# Side-chain replacements in a minibinder for an Activator of Hsp90 ATPase homologue

The target was an Activator of Hsp90 ATPase homologue 1/2-like C-terminal domain-containing protein from the Bacteroidota/Chlorobiota group.

Target sequence: MFSLKISVTLPADPDSVFRALTNAKAIRAWSGQSGKVSATIGGKFEYFDGWVTGRVLAYAPGKKLVHTWLPSDWPKDAQATIVQVDLARSDNGTKVTLRHKGFSSKRECEKHKQGWQEFVFGPIKDHFDSHQ

Starting binder sequence: SLAKEIKKAVEEGKEEEFKEKFIEFAKEKGLKDDLKNVDFSLAFKVLKIVFENLNDDDFDVDEYILQLLKAFIKLDPNSPEAEAFKAVVKAQ

Predicted complex (target, then binder):
Amino acid sequence: MFSLKISVTLPADPDSVFRALTNAKAIRAWSGQSGKVSATIGGKFEYFDGWVTGRVLAYAPGKKLVHTWLPSDWPKDAQATIVQVDLARSDNGTKVTLRHKGFSSKRECEKHKQGWQEFVFGPIKDHFDSHQ
Amino acid sequence: SLAKEIKKAVEEGKEEEFKEKFIEFAKEKGLKDDLKNVDFSLAFKVLKIVFENLNDDDFDVDEYILQLLKAFIKLDPNSPEAEAFKAVVKAQ
Repeated sequence: MFSLKISVTLPADPDSVFRALTNAKAIRAWSGQSGKVSATIGGKFEYFDGWVTGRVLAYAPGKKLVHTWLPSDWPKDAQATIVQVDLARSDNGTKVTLRHKGFSSKRECEKHKQGWQEFVFGPIKDHFDSHQ
Repeated sequence: SLAKEIKKAVEEGKEEEFKEKFIEFAKEKGLKDDLKNVDFSLAFKVLKIVFENLNDDDFDVDEYILQLLKAFIKLDPNSPEAEAFKAVVKAQ
């Protein structure tokens, strides 16, 4: 099993960063696609117009989000992976630590690390920068 | 605290001790009468996954266990949510 870790600082307070990750309007604004993150444990997680789905395992506003992650283009017998996001206030906004675990392939893990930066954290940072 | 005892029982794989303490926790929270359809074995397995995948930096274990308990009280065993929890457990 393979895992990845990403640490980035986003220029917004922890509640705003948490909202960017979880609120349907915010997700649409930075990603250009639909998403859903339930505040209820066991509730639905969805990003990228349903390309990836999952279930919420932990939900602590401004602090922590844990959910499963299963892309629709993985083999039908593929196992869901687990994403853990931790937020901490910093001098420059919010330090986000993302851990994504359970990849069966090193190549898929590396592609997801690139994808998190390119399609999630980069766009979120651009979103906050454009709303100064 | 009882939440910390639950976490310890889960981490040590002590399912029967977990069940006893989880029921006591529900009683302390005023939810004792809502437990008849709770799948304690599934709750144990989900908690084991969550605690194994957490980095323990001041995570509010009491609040988390309460949220999970409330979710499992409402959980219809034939629902997509129940199947999703079972799928998460199976994947580990």

All structures and effects on binding described here were computed, and none was tested experimentally.

## Step 1: Asn53 and Glu81

The starting binder, the first baseline, received tyrosine in place of both Asn53 (helix 3) and Glu81 (helix 5). Asn53 had grazed target Ile82, Gln84 and Lys101, and Glu81 target Gly42 and Arg55. The pair was predicted to destabilize the complex and was dropped. No reliable pose emerged, so any crowding by the rings remained conjecture.

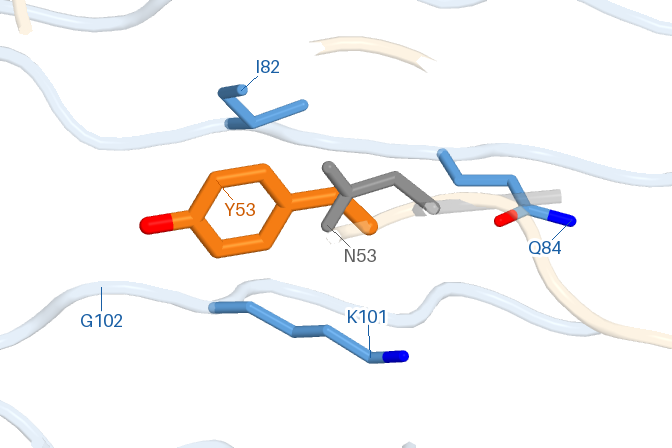
Tyrosine in place of Asn53 near target Ile82, Gln84, Lys101 and Gly102, with the old side chain gray, the new one orange and target residues blue. Only one of the repeated predictions is pictured each time, with dashes for its possible hydrogen bonds; the text follows the consensus of the predictions, so the two can differ.

## Step 2: Pro80

Lysine was put in place of Pro80, a helix 5 residue that only brushed target Arg55. This replacement was predicted to stabilize the complex greatly and became the baseline. Lys80 itself hardly reached Arg55, but the binder shifted: its Ile49 engaged target Gln84, and its Val50 moved from target Leu57 to Ala58. Removing proline's backbone constraint may have allowed a better seating.

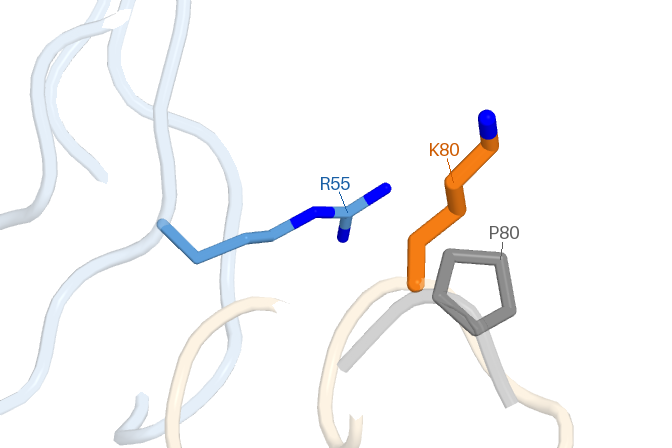
Lysine in place of Pro80 near target Arg55, with the old binder overlaid on the new pose.

## Step 3: Lys80 and Phe85

Helix 5 received alanine in place of Lys80, which skimmed target Arg55, and tryptophan in place of Phe85, which rested on target Ile41 and Leu57. A large destabilization was predicted, and neither was kept. Ala80 made no lasting contact. Trp85 added target Gly42, but the binder moved and its Ile49 left target Gln84. The larger ring may have displaced it, although losing the lysine could also have mattered.

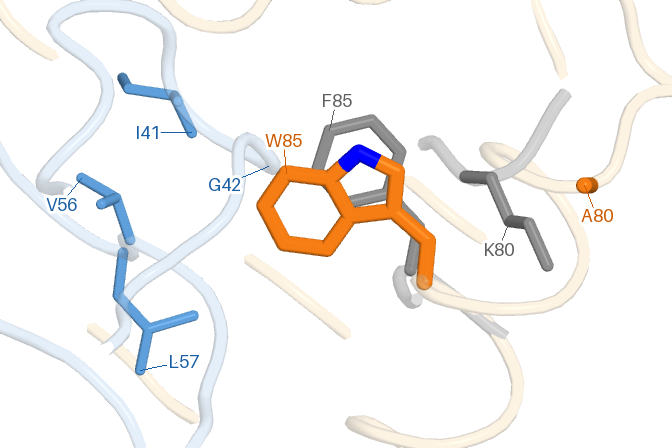
Tryptophan in place of Phe85 and alanine in place of Lys80, with target Ile41, Gly42, Val56 and Leu57 and the old binder overlaid on the new pose.

## Step 4: Glu52 and Leu68

Methionine went in place of Glu52 (helix 3), which formed a salt bridge with target Lys101, and lysine in place of Leu68 (helix 4), which lay against target Ile41. Together they were predicted to destabilize the complex severely, leaving the baseline unchanged. The binder had no dependable pose. Losing an ion pair and bringing a charge to a hydrophobic patch were both plausible causes.

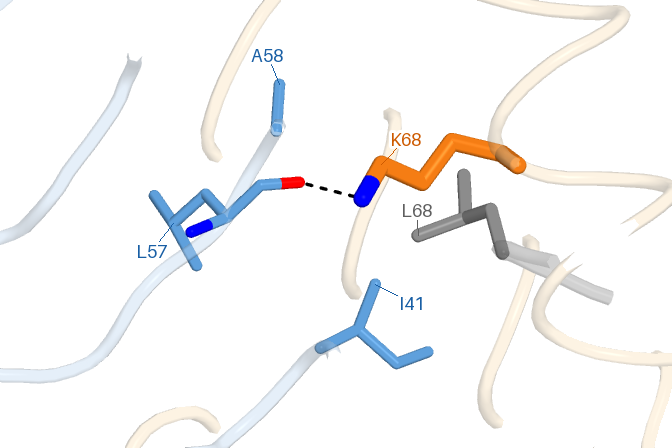
Lysine in place of Leu68 beside target Ile41, Leu57 and Ala58.

## Step 5: Asn55 and Ala84

The binder received glutamate in place of Asn55, a loop residue with no persistent target contact, and aspartate in place of Ala84, which touched target Arg55 from helix 5. The model predicted a more stable complex, and both entered the baseline. Glu55 formed a salt bridge with target Arg99, and Asp84 with Arg55. The pose also shifted, bringing binder Ile49 onto target Leu57 and Ile82. Charge pairing probably helped, though the contributions could not be separated.

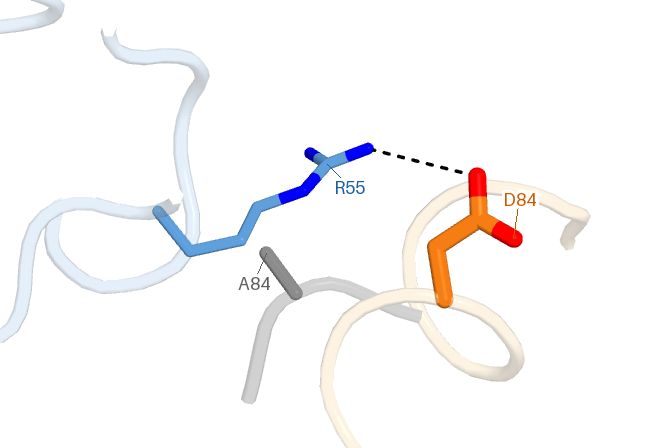
Aspartate in place of Ala84 beside target Arg55, with the old binder overlaid on the new pose.

## Step 6: Phe51 and Asp76

This step put tyrosine in place of Phe51 (helix 3) and glutamate in place of Asp76 (a loop), neither of which touched the target consistently. The complex was predicted to be destabilized, so the baseline stood. The new residues also stayed clear, yet binder Ile49 lost its packing on target Leu57 and Ile82. Any effect was presumably indirect.

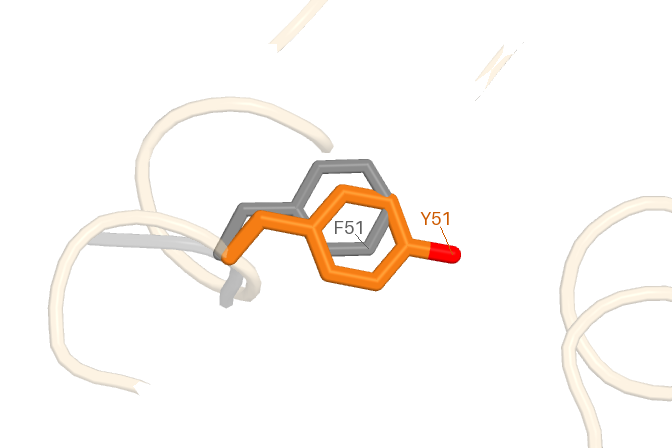
Tyrosine in place of Phe51, with no target residue near enough to be drawn.

## Step 7: Tyr64 and Ala71

Helix 4 received valine in place of Tyr64 and leucine in place of Ala71. Tyr64 had packed against target Ile41 and Ala58 and hydrogen-bonded to the Leu57 backbone, while Ala71 grazed target Thr40 and Ile41. The replacements were predicted to destabilize the complex strongly and were discarded. In a shifted pose, Val64 scarcely reached Ile41 and Leu71 met target Gly42. Valine, short and without a hydroxyl, probably could not do tyrosine's work.

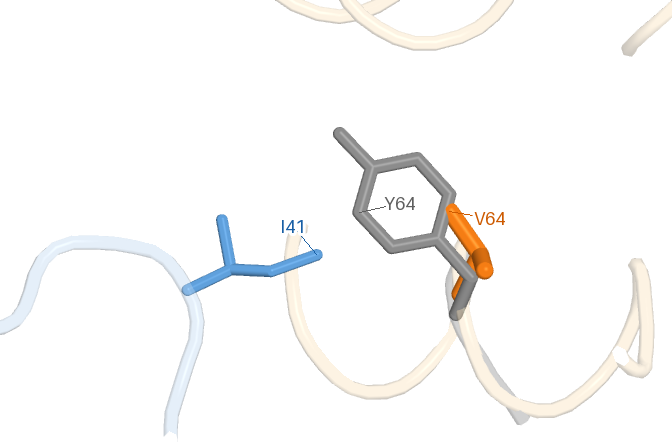
Valine in place of Tyr64 near target Ile41, with the old binder overlaid on the new pose.

## Step 8: Val89 and Gln92

Isoleucine was introduced in place of both Val89 (helix 5), which brushed target Leu57, and the terminal Gln92, which touched target Ile82 and hydrogen-bonded to the Ala80 backbone. Predicted stability was essentially unchanged, and the baseline was retained. Ile89 remained marginal, while Ile92 kept the Ile82 contact without the hydrogen bond, suggesting that this bond was dispensable.

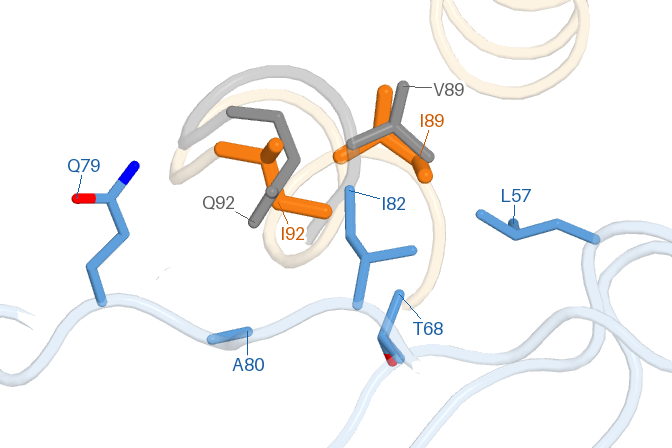
Isoleucine in place of Gln92 and Val89, with target Leu57, Thr68, Gln79, Ala80 and Ile82.

## Step 9: Ile49 and Leu54

Leucine went in place of Ile49 (helix 3), which packed against target Leu57 and Ile82, and isoleucine in place of Leu54, a loop residue lightly touching target Lys64 and Gln84. The exchange was predicted to stabilize the complex and was carried forward. Leu49 kept the same partners, while Ile54 settled on target Val66 and Gln84. The backbones of binder Asn53 and Glu55 gained hydrogen bonds to target Lys101 and Gln84, respectively. Altered branching may have fitted this segment more closely to the target's strands.

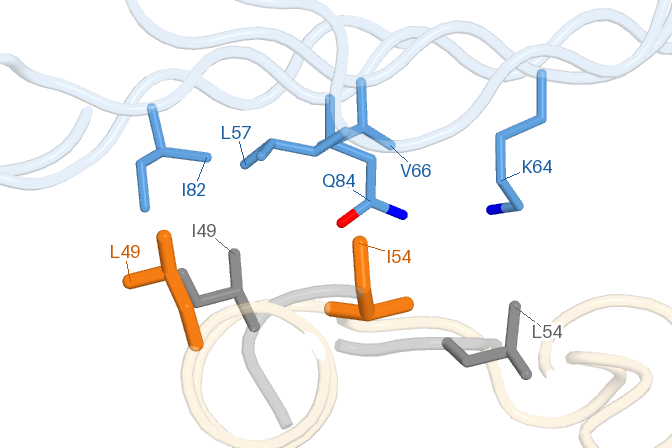
Leucine in place of Ile49 and isoleucine in place of Leu54, with target Leu57, Lys64, Val66, Ile82 and Gln84.

## Step 10: Glu55 and Phe85

The binder received methionine in place of Glu55, by now salt-bridged to target Arg99 and Lys101, and valine in place of Phe85, which covered target Ile41, Gly42, Arg55 and Leu57. A sharp loss of stability was predicted, and both were rejected. Met55 kept the backbone bond to target Gln84 and lay along the basic side chains without pairing with their charges. Val85 merely grazed Gly42. Either loss could have been responsible.

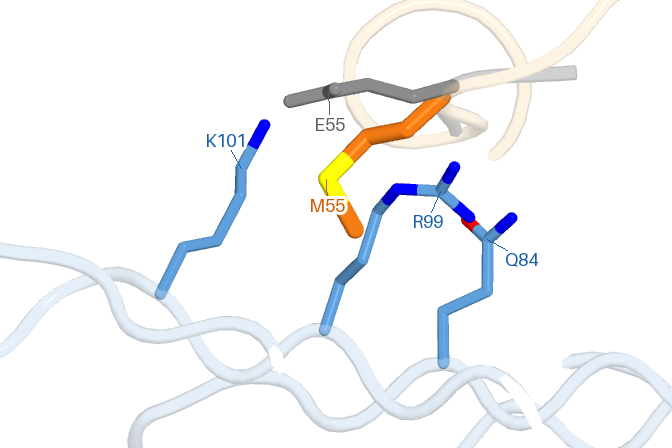
Methionine in place of Glu55 beside target Gln84, Arg99 and Lys101.

## Step 11: Leu49

Lysine was tested in place of Leu49, which sat on target Leu57 and Ile82. On its own, it was predicted to destabilize the complex greatly, and leucine stayed. Lys49 barely reached Ile82, the pose shifted, and salt bridges from binder Glu55 to target Arg99 and binder Asp56 to target Lys64 disappeared. This hydrophobic patch, which had accepted isoleucine and leucine, apparently disfavored a charge.

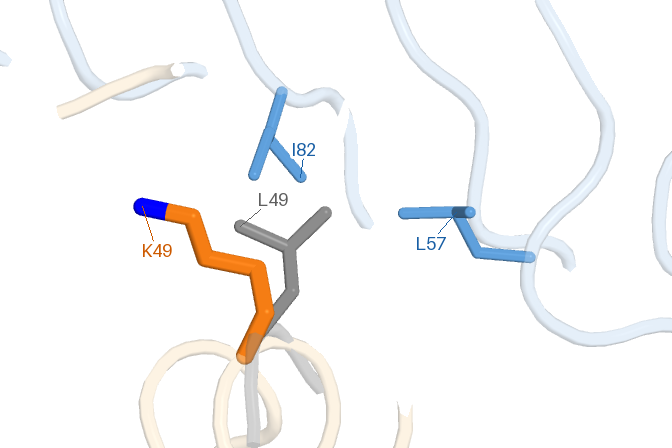
Lysine in place of Leu49 near target Leu57 and Ile82.

## Step 12: Glu55 and Ala71

Serine went in place of Glu55, the partner of target Arg99 and Lys101, and methionine in place of Ala71, which now rested on target Ile41. The predicted result was a much less stable complex, and the baseline held. Ser55 only skimmed target Lys64 and Gln84, and Met71, despite its length, hardly touched Ile41. Removing the acid was a likely cost, as in step 10, but again it was not tested alone.

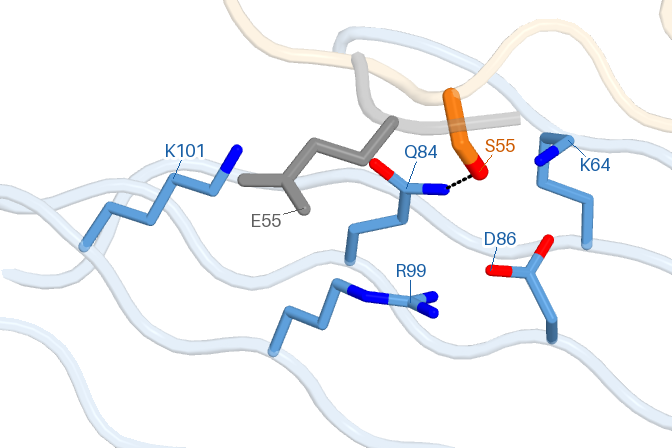
Serine in place of Glu55, with target Lys64, Gln84, Asp86, Arg99 and Lys101.

## Step 13: Tyr64 and Val88

This step combined phenylalanine in place of Tyr64, the hydrogen-bond partner of the target's Leu57 backbone, with proline in place of Val88, which contacted target Arg55 and Thr68 from helix 5. The pair was predicted to destabilize the complex heavily and was set aside. No trustworthy pose was found. Phenylalanine lacked the bonding hydroxyl and proline could have disrupted the helix, so the cause remained ambiguous.

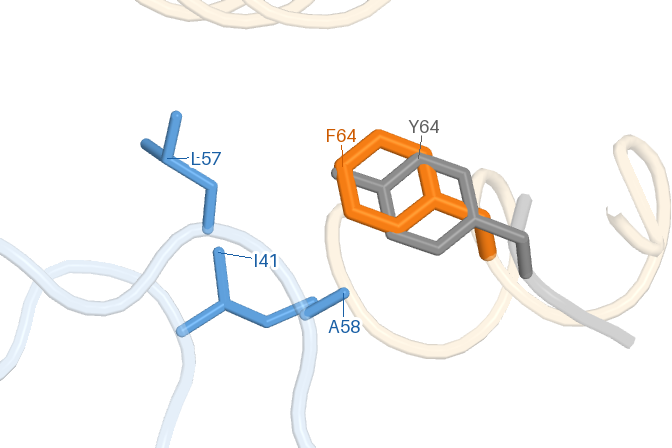
Phenylalanine in place of Tyr64 beside target Ile41, Leu57 and Ala58.

## Step 14: Phe72

Helix 4 received tyrosine in place of Phe72, which had no regular contact with the target. The added hydroxyl was predicted to destabilize the complex substantially and was not adopted. Tyr72 made no lasting contact either, but binder Ile54 left target Gln84 and binder Phe85 left target Leu57. The contacts gave no direct explanation, though the binder's internal packing may have been disturbed.

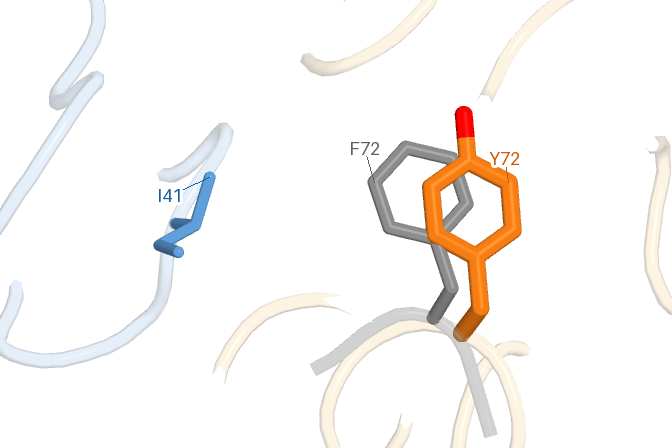
Tyrosine in place of Phe72, with target Ile41.

## Step 15: Asn53 and Ala91

Glycine was put in place of Asn53, which touched target Ile82 and bonded through its backbone to Lys101, and leucine in place of Ala91 (helix 5), which brushed target Gln79. A major destabilization was predicted, and neither was retained. Leu91 reached target Met1 and Gln79, but Gly53 only grazed target Arg99, and the shifted binder's Ile54 left target Val66 and Gln84. Glycine's flexibility may have loosened the end of helix 3.

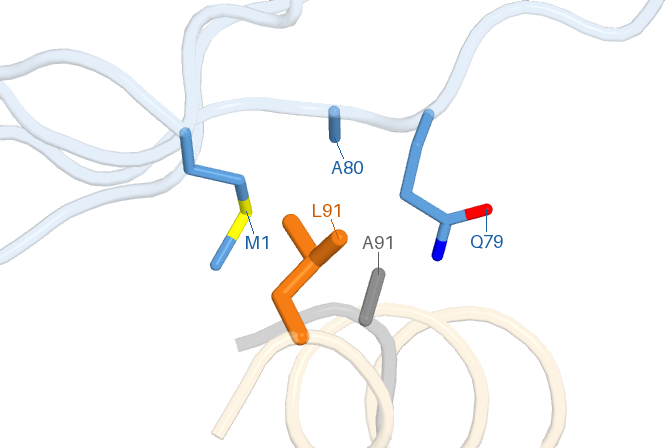
Leucine in place of Ala91 near target Met1, Gln79 and Ala80, with the old binder overlaid on the new pose.

## Step 16: Asn53 and Tyr64

The binder received aspartate in place of Asn53, beside target Ile82 and Lys101, and glutamine in place of Tyr64, which engaged target Ile41, Leu57 and Ala58. These were predicted to destabilize the complex, and the baseline remained. Asp53 gained a salt bridge with Lys101, and Gln64 bonded to the backbone of target Tyr59. However, the pose shifted and binder Leu49 and Ile54 lost packing, suggesting that the new polar contacts did not repay the hydrophobic ones.

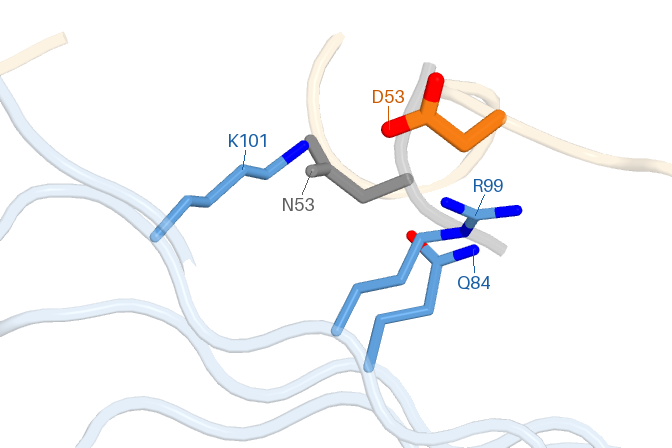
Aspartate in place of Asn53 near target Gln84, Arg99 and Lys101, with the old binder overlaid on the new pose.

## Step 17: Ile54 and Ala91

Tyrosine went in place of both Ile54, which lay on target Val66 and Gln84, and Ala91, at the fringe of target Gln79. Predicted stability fell steeply, and the pair was dropped. Tyr91 packed against Gln79, but Tyr54 made no consistent target contact, and the flanking backbone bonds to target Lys101 and Gln84 vanished. The ring probably did not fit where isoleucine had.

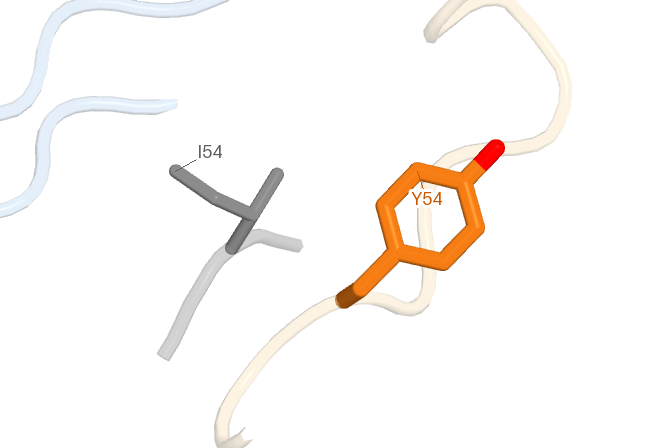
Tyrosine in place of Ile54, with the old binder overlaid on the new pose and no target residue near enough to be drawn.

## Step 18: Gln67

Phenylalanine was tested in place of Gln67 (helix 4), which touched target Ile41 and hydrogen-bonded to the Tyr59 backbone. This replacement was predicted to destabilize the complex greatly, so glutamine stayed. Phe67 packed against both residues but could not form the hydrogen bond. Covering a backbone polar group without bonding to it was the likely penalty.

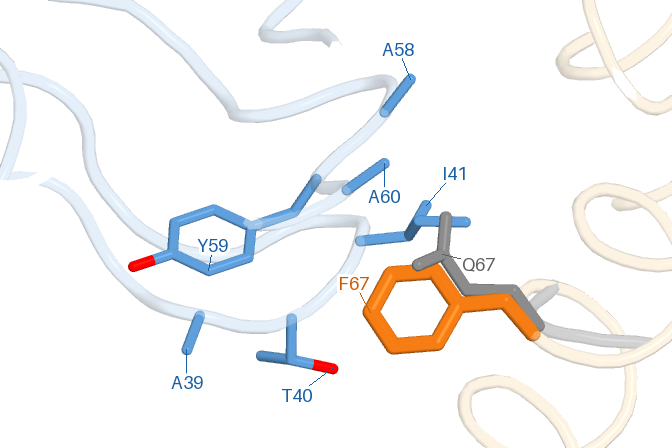
Phenylalanine in place of Gln67, with target Ala39, Thr40, Ile41, Ala58, Tyr59 and Ala60.

## Step 19: Phe85

Histidine was put in place of Phe85, whose ring spanned target Ile41, Gly42, Arg55 and Leu57. The model predicted a large destabilization, and the replacement was rejected. His85 bonded to the Ile41 backbone and kept Gly42, but lost the remaining packing. Taken with the tryptophan and valine variants, this suggested that the site needed a nonpolar ring of phenylalanine's size.

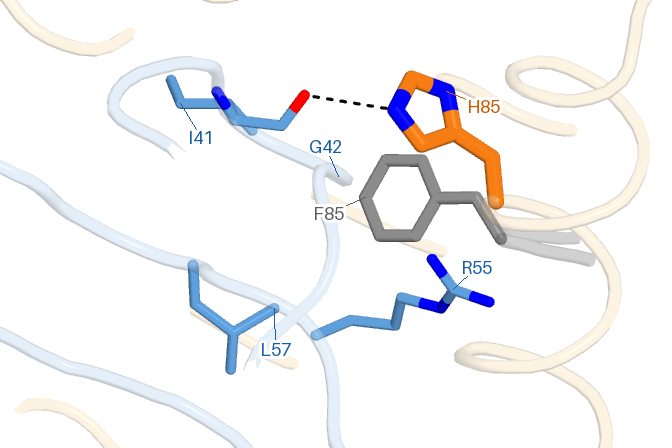
Histidine in place of Phe85 beside target Ile41, Gly42, Arg55 and Leu57.

## The best design and the target's preferences

The best design was the baseline from step 9, carrying Leu49, Ile54, Glu55, Lys80 and Asp84. Its interface was modeled with confidence, and its complex was predicted to be far more stable than the starting one.

Final binder sequence: SLAKEIKKAVEEGKEEEFKEKFIEFAKEKGLKDDLKNVDFSLAFKVLKLVFENIEDDDFDVDEYILQLLKAFIKLDPNSKEAEDFKAVVKAQ

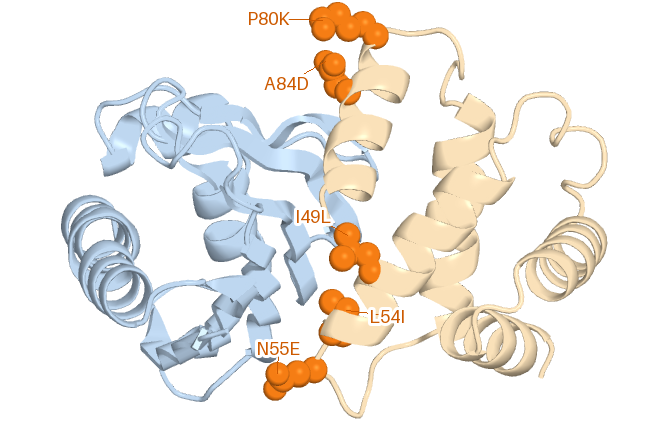
The whole final complex, with the target pale blue, the binder pale orange and side chains that differ from the start as orange spheres.

The predictions favored closely fitted nonpolar side chains over the target's Ile41, Leu57, Val66 and Ile82: phenylalanine at binder position 85, leucine at 49 and isoleucine at 54, supported by Leu68 and Ala71. Along the target's Leu57 to Tyr59 strand, they favored side chains that both packed and hydrogen-bonded to the backbone, as binder Tyr64 and Gln67 did. They also favored acids facing basic residues, with binder Glu55 at target Arg99 and Lys101, Asp84 at Arg55, and Asp56 at Lys64. Lysine was preferred to proline at binder position 80 despite minimal contact.

The clearest things to avoid, each tested alone, were lysine at binder position 49, phenylalanine at 67, tyrosine at 72 and histidine at 85. Paired replacements also argued, less directly, against removing Tyr64 or the acid at 55, altering Asn53, or adding bulk at 54, 71 or 91.